The target was integration host factor subunit alpha from Spirochaetota, and the binder was an 80-residue minibinder.

Target sequence: MEGGTMAEGVNKKDLINLISDKMKQLEPDVKMTKKSIETVLEATIKAMTETLQQGKKIAFIGFGSFVVKQRKATVKTNPKHKEKKIQVPAKNIVKFKPSDKLNDSLN

Starting binder sequence: MEEEIVEIIKEMLEEFSENEPRTSKEARELLRRLIKHVRERLRGRSEKEQEELIAKVKGSNLILFMMMQAAEGEEEEEEE

The predicted pose of the binder on its target:
Amino acid sequence: MEGGTMAEGVNKKDLINLISDKMKQLEPDVKMTKKSIETVLEATIKAMTETLQQGKKIAFIGFGSFVVKQRKATVKTNPKHKEKKIQVPAKNIVKFKPSDKLNDSLN
Amino acid sequence: MEEEIVEIIKEMLEEFSENEPRTSKEARELLRRLIKHVRERLRGRSEKEQEELIAKVKGSNLILFMMMQAAEGEEEEEEE
């Protein structure tokens, strides 16, 4: 049985709960409500989105990086009409590159 | 205030990307420099507004850094 079967995902609410638990474990004197954690998480996602829209890399040491890659435009030439080039437009995509530490932690 | 937090987080992400801190100490040093720049940007606001925004920035940085270290830092911190 491959590991891809029936694994339960973590939604935003679950992630907020996990962050809250981790904060209590690591910084018990810092009190943030789940509502405040939600606000920070939403602002973080928005900031990451806007940063990537500018083509900038986001690096999280020990976790990985988000990079914008351009899937390059492809030019196909019509052999009968060389001045007619068929443009397949470039498309920007985001790739996540996990760190070695993250990958190693799975094993 | 939400918009300002988003912009400051974007600057933090840029600093992490450019400097690539490898330890919590390096990340905290980048945070200290970021906080200094945030205070300079907020000059002209009330001290209460500055303190509230800085506390949220510190909270944001702490949460983000802890999330990164969850994949890594426990291996290095176990020996303490």

No binding was measured for any design described here; the structures and the outcomes alike are computed predictions.

### Trial 1: p.Val6Asp + p.Phe16Tyr

Relative to the starting design, p.Val6Asp + p.Phe16Tyr was predicted to make the binder a poorer binder of the target. Both positions lie in the binder's first helix. The first substitution replaced a small hydrophobic side chain with a negatively charged one, and the second added a hydroxyl group to an aromatic ring. Neither the starting design nor the mutant was placed reliably on the target, so no contacts could be compared. One possible reason is that both changes made hydrophobic positions more polar, which would disfavor their burial. The starting design remained the current lead.

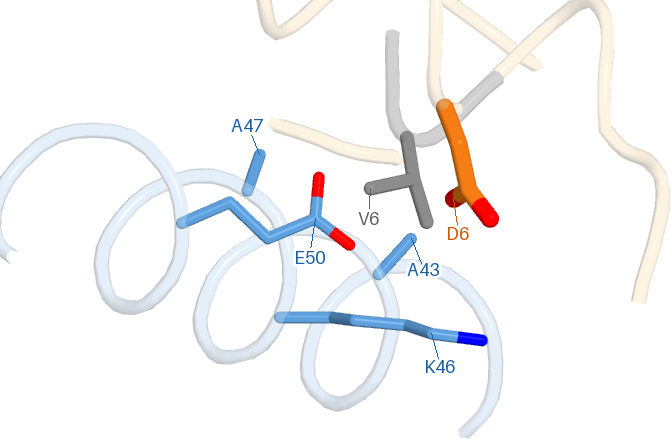
Close-up of p.Val6Asp near the target's Ala43, Lys46, Ala47 and Glu50, with the old side chain in gray, the new one in orange and the target's residues in blue. In every panel, a dashed line is a polar contact in that particular model; only those that persist from model to model count as bonds in the text.

### Trial 2: p.Glu75Asp

For p.Glu75Asp, the model expected binding to hold at about the level of the starting design. Residue 75 belongs to the binder's acidic C-terminal loop. The substitution shortened the side chain by one carbon and kept its negative charge, so little chemistry was altered. The placement of both designs on the target was again uncertain, and no role at the interface could be assigned to either side chain. The similar outcome fits such a conservative change. The substitution was not carried forward.

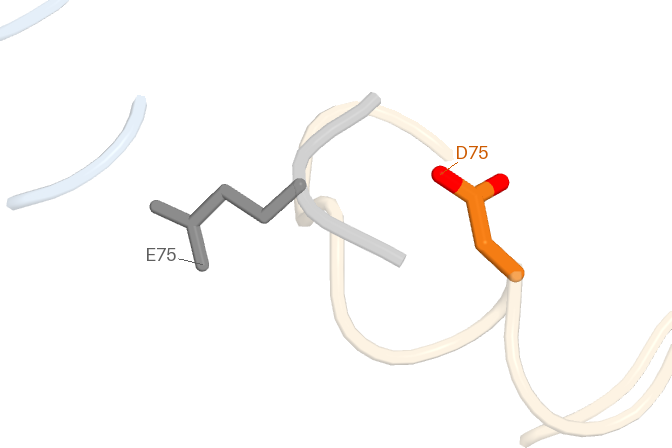
Close-up of p.Glu75Asp, with the old binder laid onto the new pose and no target residue near enough to be drawn.

### Trial 3: p.Ser60Arg + p.Met67Phe

With p.Ser60Arg + p.Met67Phe, the predicted hold of the binder on the target loosened. Both residues sit in the binder's third helix. At position 60 a small polar side chain gave way to a long, positively charged one; at position 67 a flexible hydrophobic side chain became a rigid aromatic one. Without a dependable pose for either design, the contacts could not explain the result. The added bulk and charge at position 60 may have been hard to accommodate, but the effects of the two substitutions were not separated. The starting design was retained.

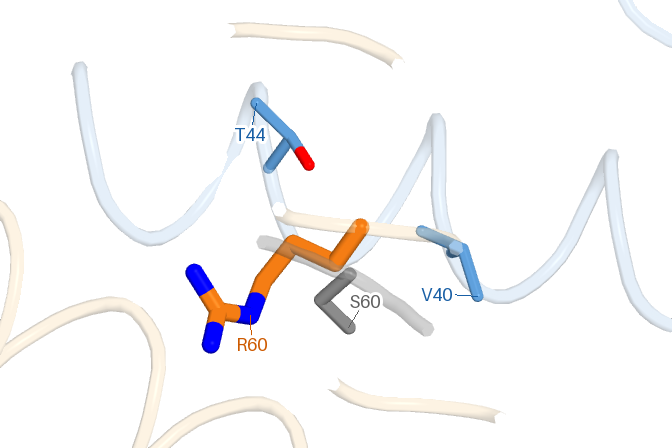
Close-up of p.Ser60Arg near the target's Val40 and Thr44.

### Trial 4: p.Glu2Tyr + p.Gly59Val

Relative to the current lead, p.Glu2Tyr + p.Gly59Val was predicted to make the binder a far better binder of the target. The pose also became clear enough for contacts to be read. Tyr2, at the start of the binder's first helix, lay against the target's Thr39, Ala43 and Lys46. Val59, in the third helix, nestled among the target's Met23, Met32, Ile37 and Val40. Glycine has no side chain to offer such a hydrophobic group, so valine probably contributed through added nonpolar contact. The share owed to Tyr2 remained unknown. The mutant became the current lead, with both substitutions carried forward.

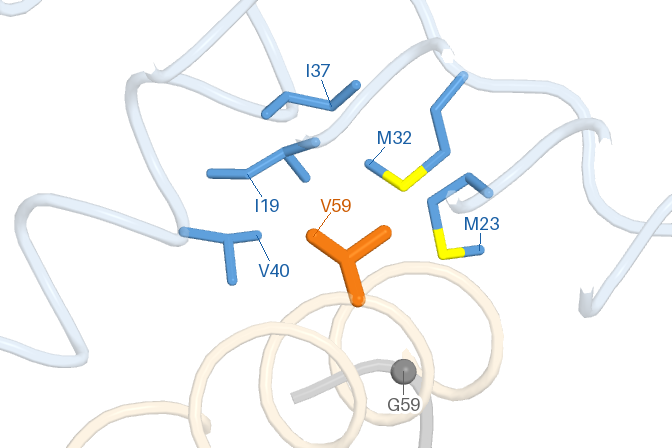
Close-up of p.Gly59Val beside the target's Ile19, Met23, Met32, Ile37 and Val40.

### Trial 5: p.Glu7Arg + p.Lys58His

For p.Glu7Arg + p.Lys58His, the model expected binding to fall sharply. In the current lead, Glu7 in the binder's first helix lay near the target's Glu50, a pairing of like charges. Lys58 in the third helix formed a salt bridge with the target's Glu27. The mutant had no reliable pose, so its new contacts could not be assigned. Arginine might have been expected to relieve the repulsion at position 7. Loss of the lysine's full positive charge opposite Glu27 is therefore the likelier reason for the decline, although the substitutions were tested only together. Neither was kept.

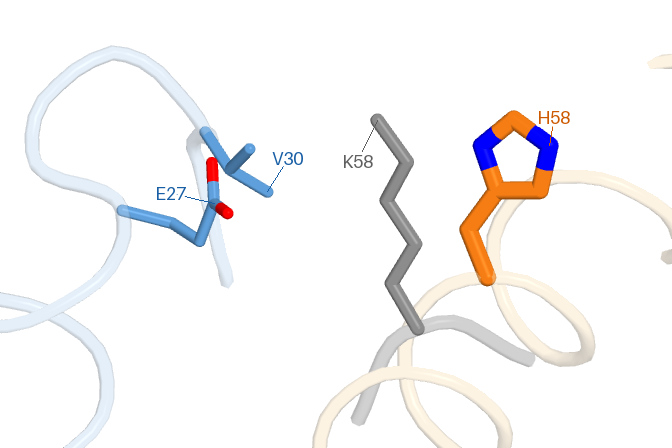
Close-up of p.Lys58His near the target's Glu27 and Val30.

### Trial 6: p.Thr23Ile + p.Ala70Leu

With p.Thr23Ile + p.Ala70Leu, the hold of the binder on the target was predicted to loosen greatly. Thr23 was in a binder loop and Ala70 in the third helix, and neither had made a lasting contact with the target in the current lead. Both substitutions introduced larger hydrophobic side chains. The mutant could not be placed with confidence, and the earlier contacts gave no direct explanation for so large a loss. Extra bulk at one or both positions may have disturbed the arrangement. The current lead was unchanged.

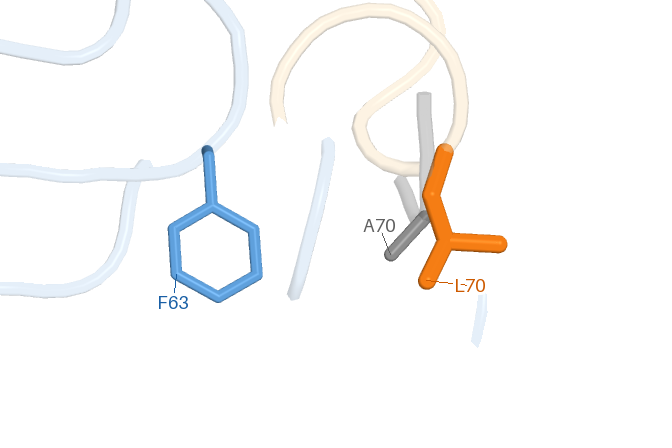
Close-up of p.Ala70Leu near the target's Phe63.

### Trial 7: p.Glu52Arg

Relative to the current lead, p.Glu52Arg was predicted to make the binder an equivalent binder of the target. Position 52 lies in the binder's third helix. Neither the original glutamate nor the new arginine maintained contact with the target, even though the substitution reversed the side chain's charge. The simplest inference is that this position was too remote from the interface for its charge to matter much. Glu52 was retained.

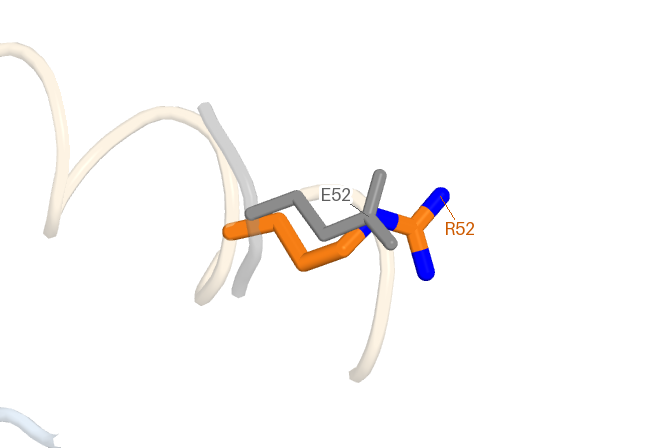
Close-up of p.Glu52Arg, with no target residue near enough to be drawn.

### Trial 8: p.Ser17Thr

For p.Ser17Thr, the model expected binding to rise. Residue 17 is in the binder's first helix. The serine side chain had hydrogen-bonded to the backbone of the target's Lys57. Threonine kept that bond, added one to the backbone of Ala59, and rested against both target residues. Elsewhere, the binder's Lys58 gained packing against the target's Glu27. Because threonine retains the hydroxyl and adds a methyl group, it probably combined the polar interaction with more nonpolar contact. This was the only substitution in the mutant, so the predicted gain can be assigned to it. Thr17 was carried forward in the new lead.

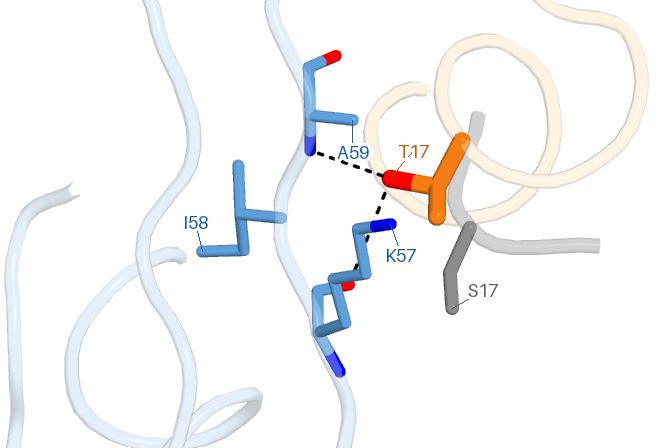
Close-up of p.Ser17Thr beside the target's Lys57, Ile58 and Ala59.

### Trial 9: p.Glu14Met + p.Glu20Phe

With p.Glu14Met + p.Glu20Phe, the predicted hold of the binder on the target loosened. Glu14, in the binder's first helix, had formed a salt bridge with the target's Lys56. Methionine, which carries no charge, kept only a marginal contact there. In the following loop, residue 20 packed against the target's Ile61 both before and after its change to phenylalanine. The lost charge pairing at position 14 is the more visible explanation, though an unfavorable effect of Phe20 was not excluded. Both glutamates were kept.

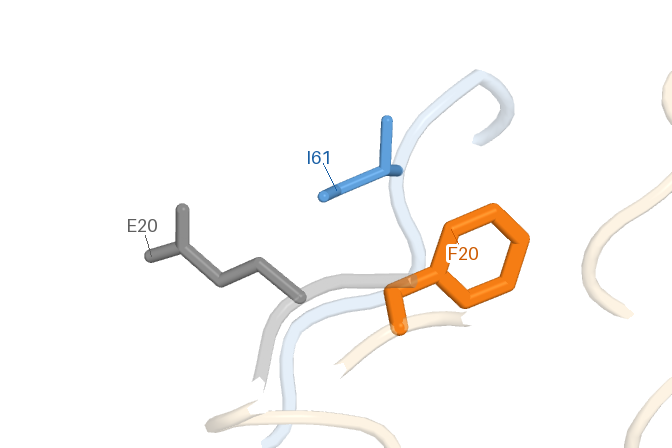
Close-up of p.Glu20Phe beside the target's Ile61.

### Trial 10: p.Ile9Leu + p.Ala70Thr

Relative to the current lead, p.Ile9Leu + p.Ala70Thr was predicted to make the binder a far poorer binder of the target. Ile9, in the first helix, had packed against the target's Ala43, Thr44 and Ala47; leucine lost the contact with Ala47. In the third helix, Ala70 had touched the target's Phe63, whereas threonine made no lasting contact. The binder's Lys58 also lost its salt bridge with the target's Glu27. New contacts from the binder's Ile5, Leu62 and Met66 evidently did not compensate. The loss of charge pairing may have contributed, but the two substitutions could not be ranked by harm. Neither was carried forward.

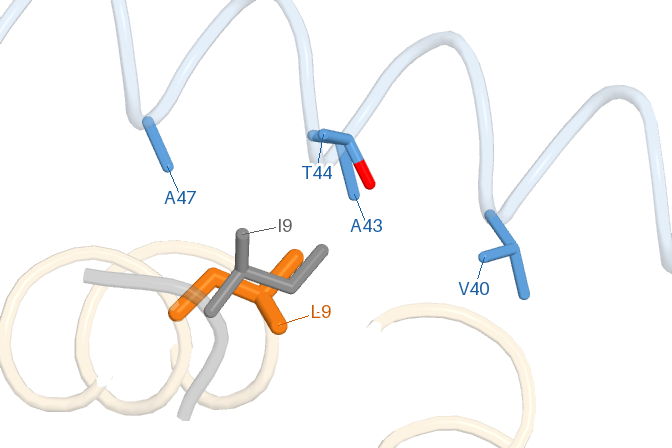
Close-up of p.Ile9Leu beside the target's Val40, Ala43, Thr44 and Ala47.

### Trial 11: p.Leu13Ile + p.Leu62Val + p.Gln69Glu

For p.Leu13Ile + p.Leu62Val + p.Gln69Glu, the model expected binding to rise. In the first helix, Ile13 kept the leucine's packing against the target's Ala47, Met48 and Ile58 but lost Phe60. In the third helix, Val62 retained contact with the target's Lys22 and Met23 and added Leu26. Glu69 formed a salt bridge with Lys22, where glutamine had made no lasting contact. This pairing of opposite charges offers a plausible reason for the gain, but no substitution was tested alone. All three were carried forward in the new lead.

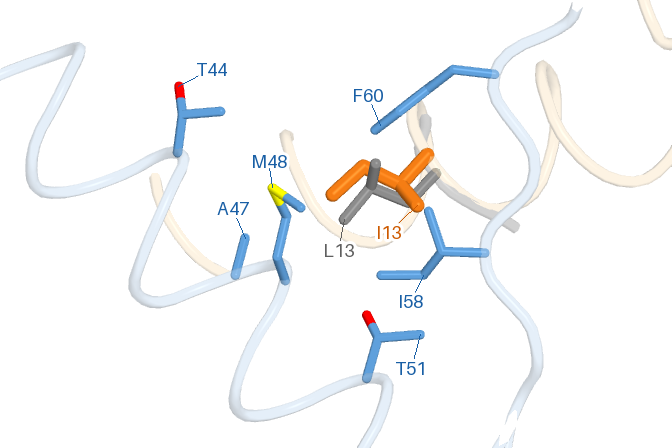
Close-up of p.Leu13Ile near the target's Thr44, Ala47, Met48, Thr51, Ile58 and Phe60.

### Trial 12: p.Arg22Phe + p.Val62Gly

With p.Arg22Phe + p.Val62Gly, the predicted hold of the binder on the target loosened. In the binder's loop, Phe22 packed against the target's Ile61, which Arg22 had only grazed. In the third helix, however, replacing Val62 with glycine removed its packing against the target's Lys22 and Leu26 and left little contact with Met23. The binder's Val59 also lost contact with Ile37. The missing hydrophobic side chain at position 62 probably outweighed the gain at position 22. Both original residues were retained.

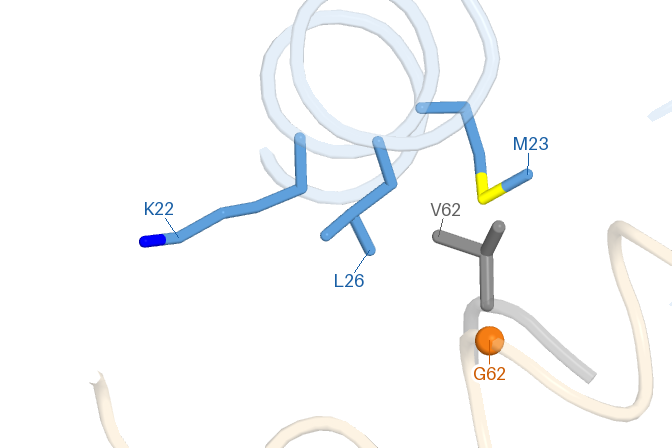
Close-up of p.Val62Gly beside the target's Lys22, Met23 and Leu26.

### Trial 13: p.Phe16Leu + p.Lys56Met

Relative to the current lead, p.Phe16Leu + p.Lys56Met was predicted to make the binder a better binder of the target. Leu16, in the first helix, preserved the phenylalanine's packing against the target's Phe60. Met56, in the third helix, likewise kept the lysine's contact with Val40. Elsewhere, the binder's Met68 gained contacts with the target's Phe60 and Ile61, and Glu72 formed a salt bridge with Lys101. An uncharged side chain may suit the nonpolar Val40 better than lysine did, but the separate contributions were unresolved. Both substitutions entered the new lead.

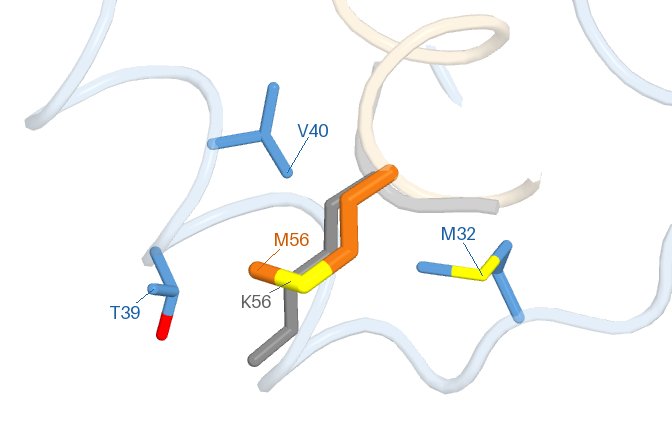
Close-up of p.Lys56Met near the target's Met32, Thr39 and Val40.

### Trial 14: p.Ser60Ala + p.Leu64Phe

For p.Ser60Ala + p.Leu64Phe, the model expected binding to rise. Both positions are in the binder's third helix. Ala60 made the same marginal contact with the target's Val40 and Thr44 as serine had. Phe64 kept the leucine's packing against Phe60 and extended it to Thr44. This came despite the loss of other contacts, including the salt bridge between the binder's Glu72 and the target's Lys101. The larger aromatic surface at position 64 may account for some of the improvement. Both substitutions were carried forward.

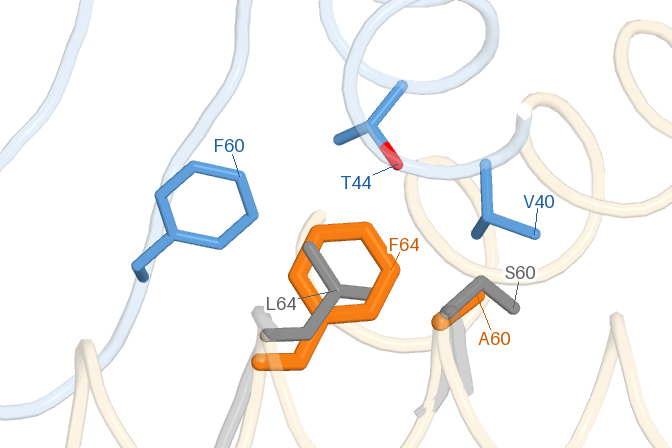
Close-up of p.Ser60Ala + p.Leu64Phe beside the target's Val40, Thr44 and Phe60.

### Trial 15: p.Tyr2Glu + p.Glu69Gln

With p.Tyr2Glu + p.Glu69Gln, the hold of the binder on the target was predicted to be essentially unchanged. At the start of the first helix, Glu2 kept the tyrosine's contact with the target's Thr39 but lost Ala43. In the third helix, Gln69 exchanged the salt bridge with Lys22 for a slight contact. Neither lost interaction therefore appeared indispensable in this lead, although opposing effects could have cancelled. Tyr2 and Glu69 were retained.

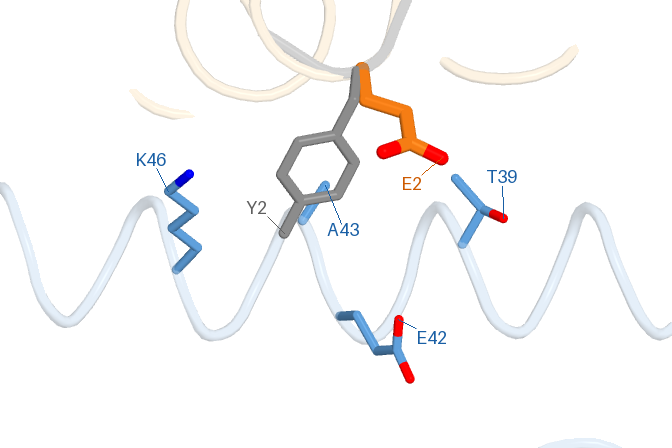
Close-up of p.Tyr2Glu near the target's Thr39, Glu42, Ala43 and Lys46.

### Trial 16: p.Met66Phe + p.Ala71Ser

Relative to the current lead, p.Met66Phe + p.Ala71Ser was predicted to make the binder a poorer binder of the target. Both positions are in the third helix. Phe66 packed against the same target residues as methionine: Leu18, Ile19 and Lys22. Ser71 lost only the faint contacts that alanine had made with Gly62 and Lys101. These small differences did not clearly explain the decline; the rigid ring at position 66 may have fitted less well than methionine's flexible chain. Neither substitution was kept.

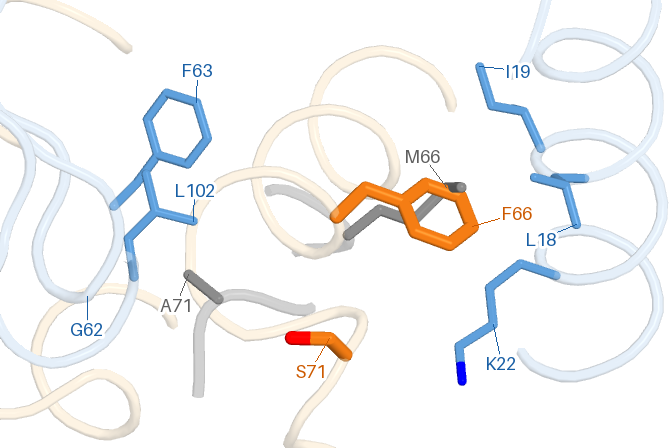
Close-up of p.Met66Phe + p.Ala71Ser near the target's Leu18, Ile19, Lys22, Gly62, Phe63 and Leu102.

### The resulting design

The best design overall was the lead established by p.Ser60Ala + p.Leu64Phe, which also contained every substitution carried forward earlier. It was predicted to bind far better than the starting design.

Final binder sequence: MYEEIVEIIKEMIEELTENEPRTSKEARELLRRLIKHVRERLRGRSEKEQEELIAMVKVANVIFFMMMEAAEGEEEEEEE

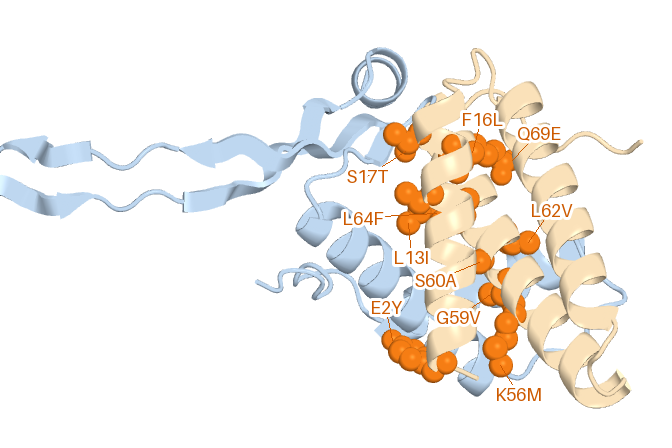
The whole final complex, with the target in pale blue, the binder in pale orange and the side chains that differ from the start as orange spheres.

### What this target wants from a binder

The predictions favored a largely hydrophobic interface built from the binder's first and third helices. In the first helix, positions 6, 9, 13 and 16 called for nonpolar side chains facing the target's Ala43, Ala47 and Phe60 region. Isoleucine was the safer choice at position 9, although leucine was tested there only alongside a change at position 70. In the third helix, valine suited positions 59 and 62, and phenylalanine suited position 64. Methionine was favored at positions 66 and 67, though neither alternative was tested alone.

Polar groups appeared useful where they had a defined partner. Thr17, the clearest single improvement, bonded to the target's backbone. Lys58 paired with Glu27, and Glu14 with Lys56. Glu69 paired with Lys22, but that bridge seemed dispensable when position 2 changed too.

The predictions advised against glycine at position 62, charge at position 6 and bulk at position 60, with the caution that each was tested in combination. Position 70 was best left as alanine, since both mutants altered there fared far worse. Positions 52 and 75 tolerated the changes tried and offered little leverage.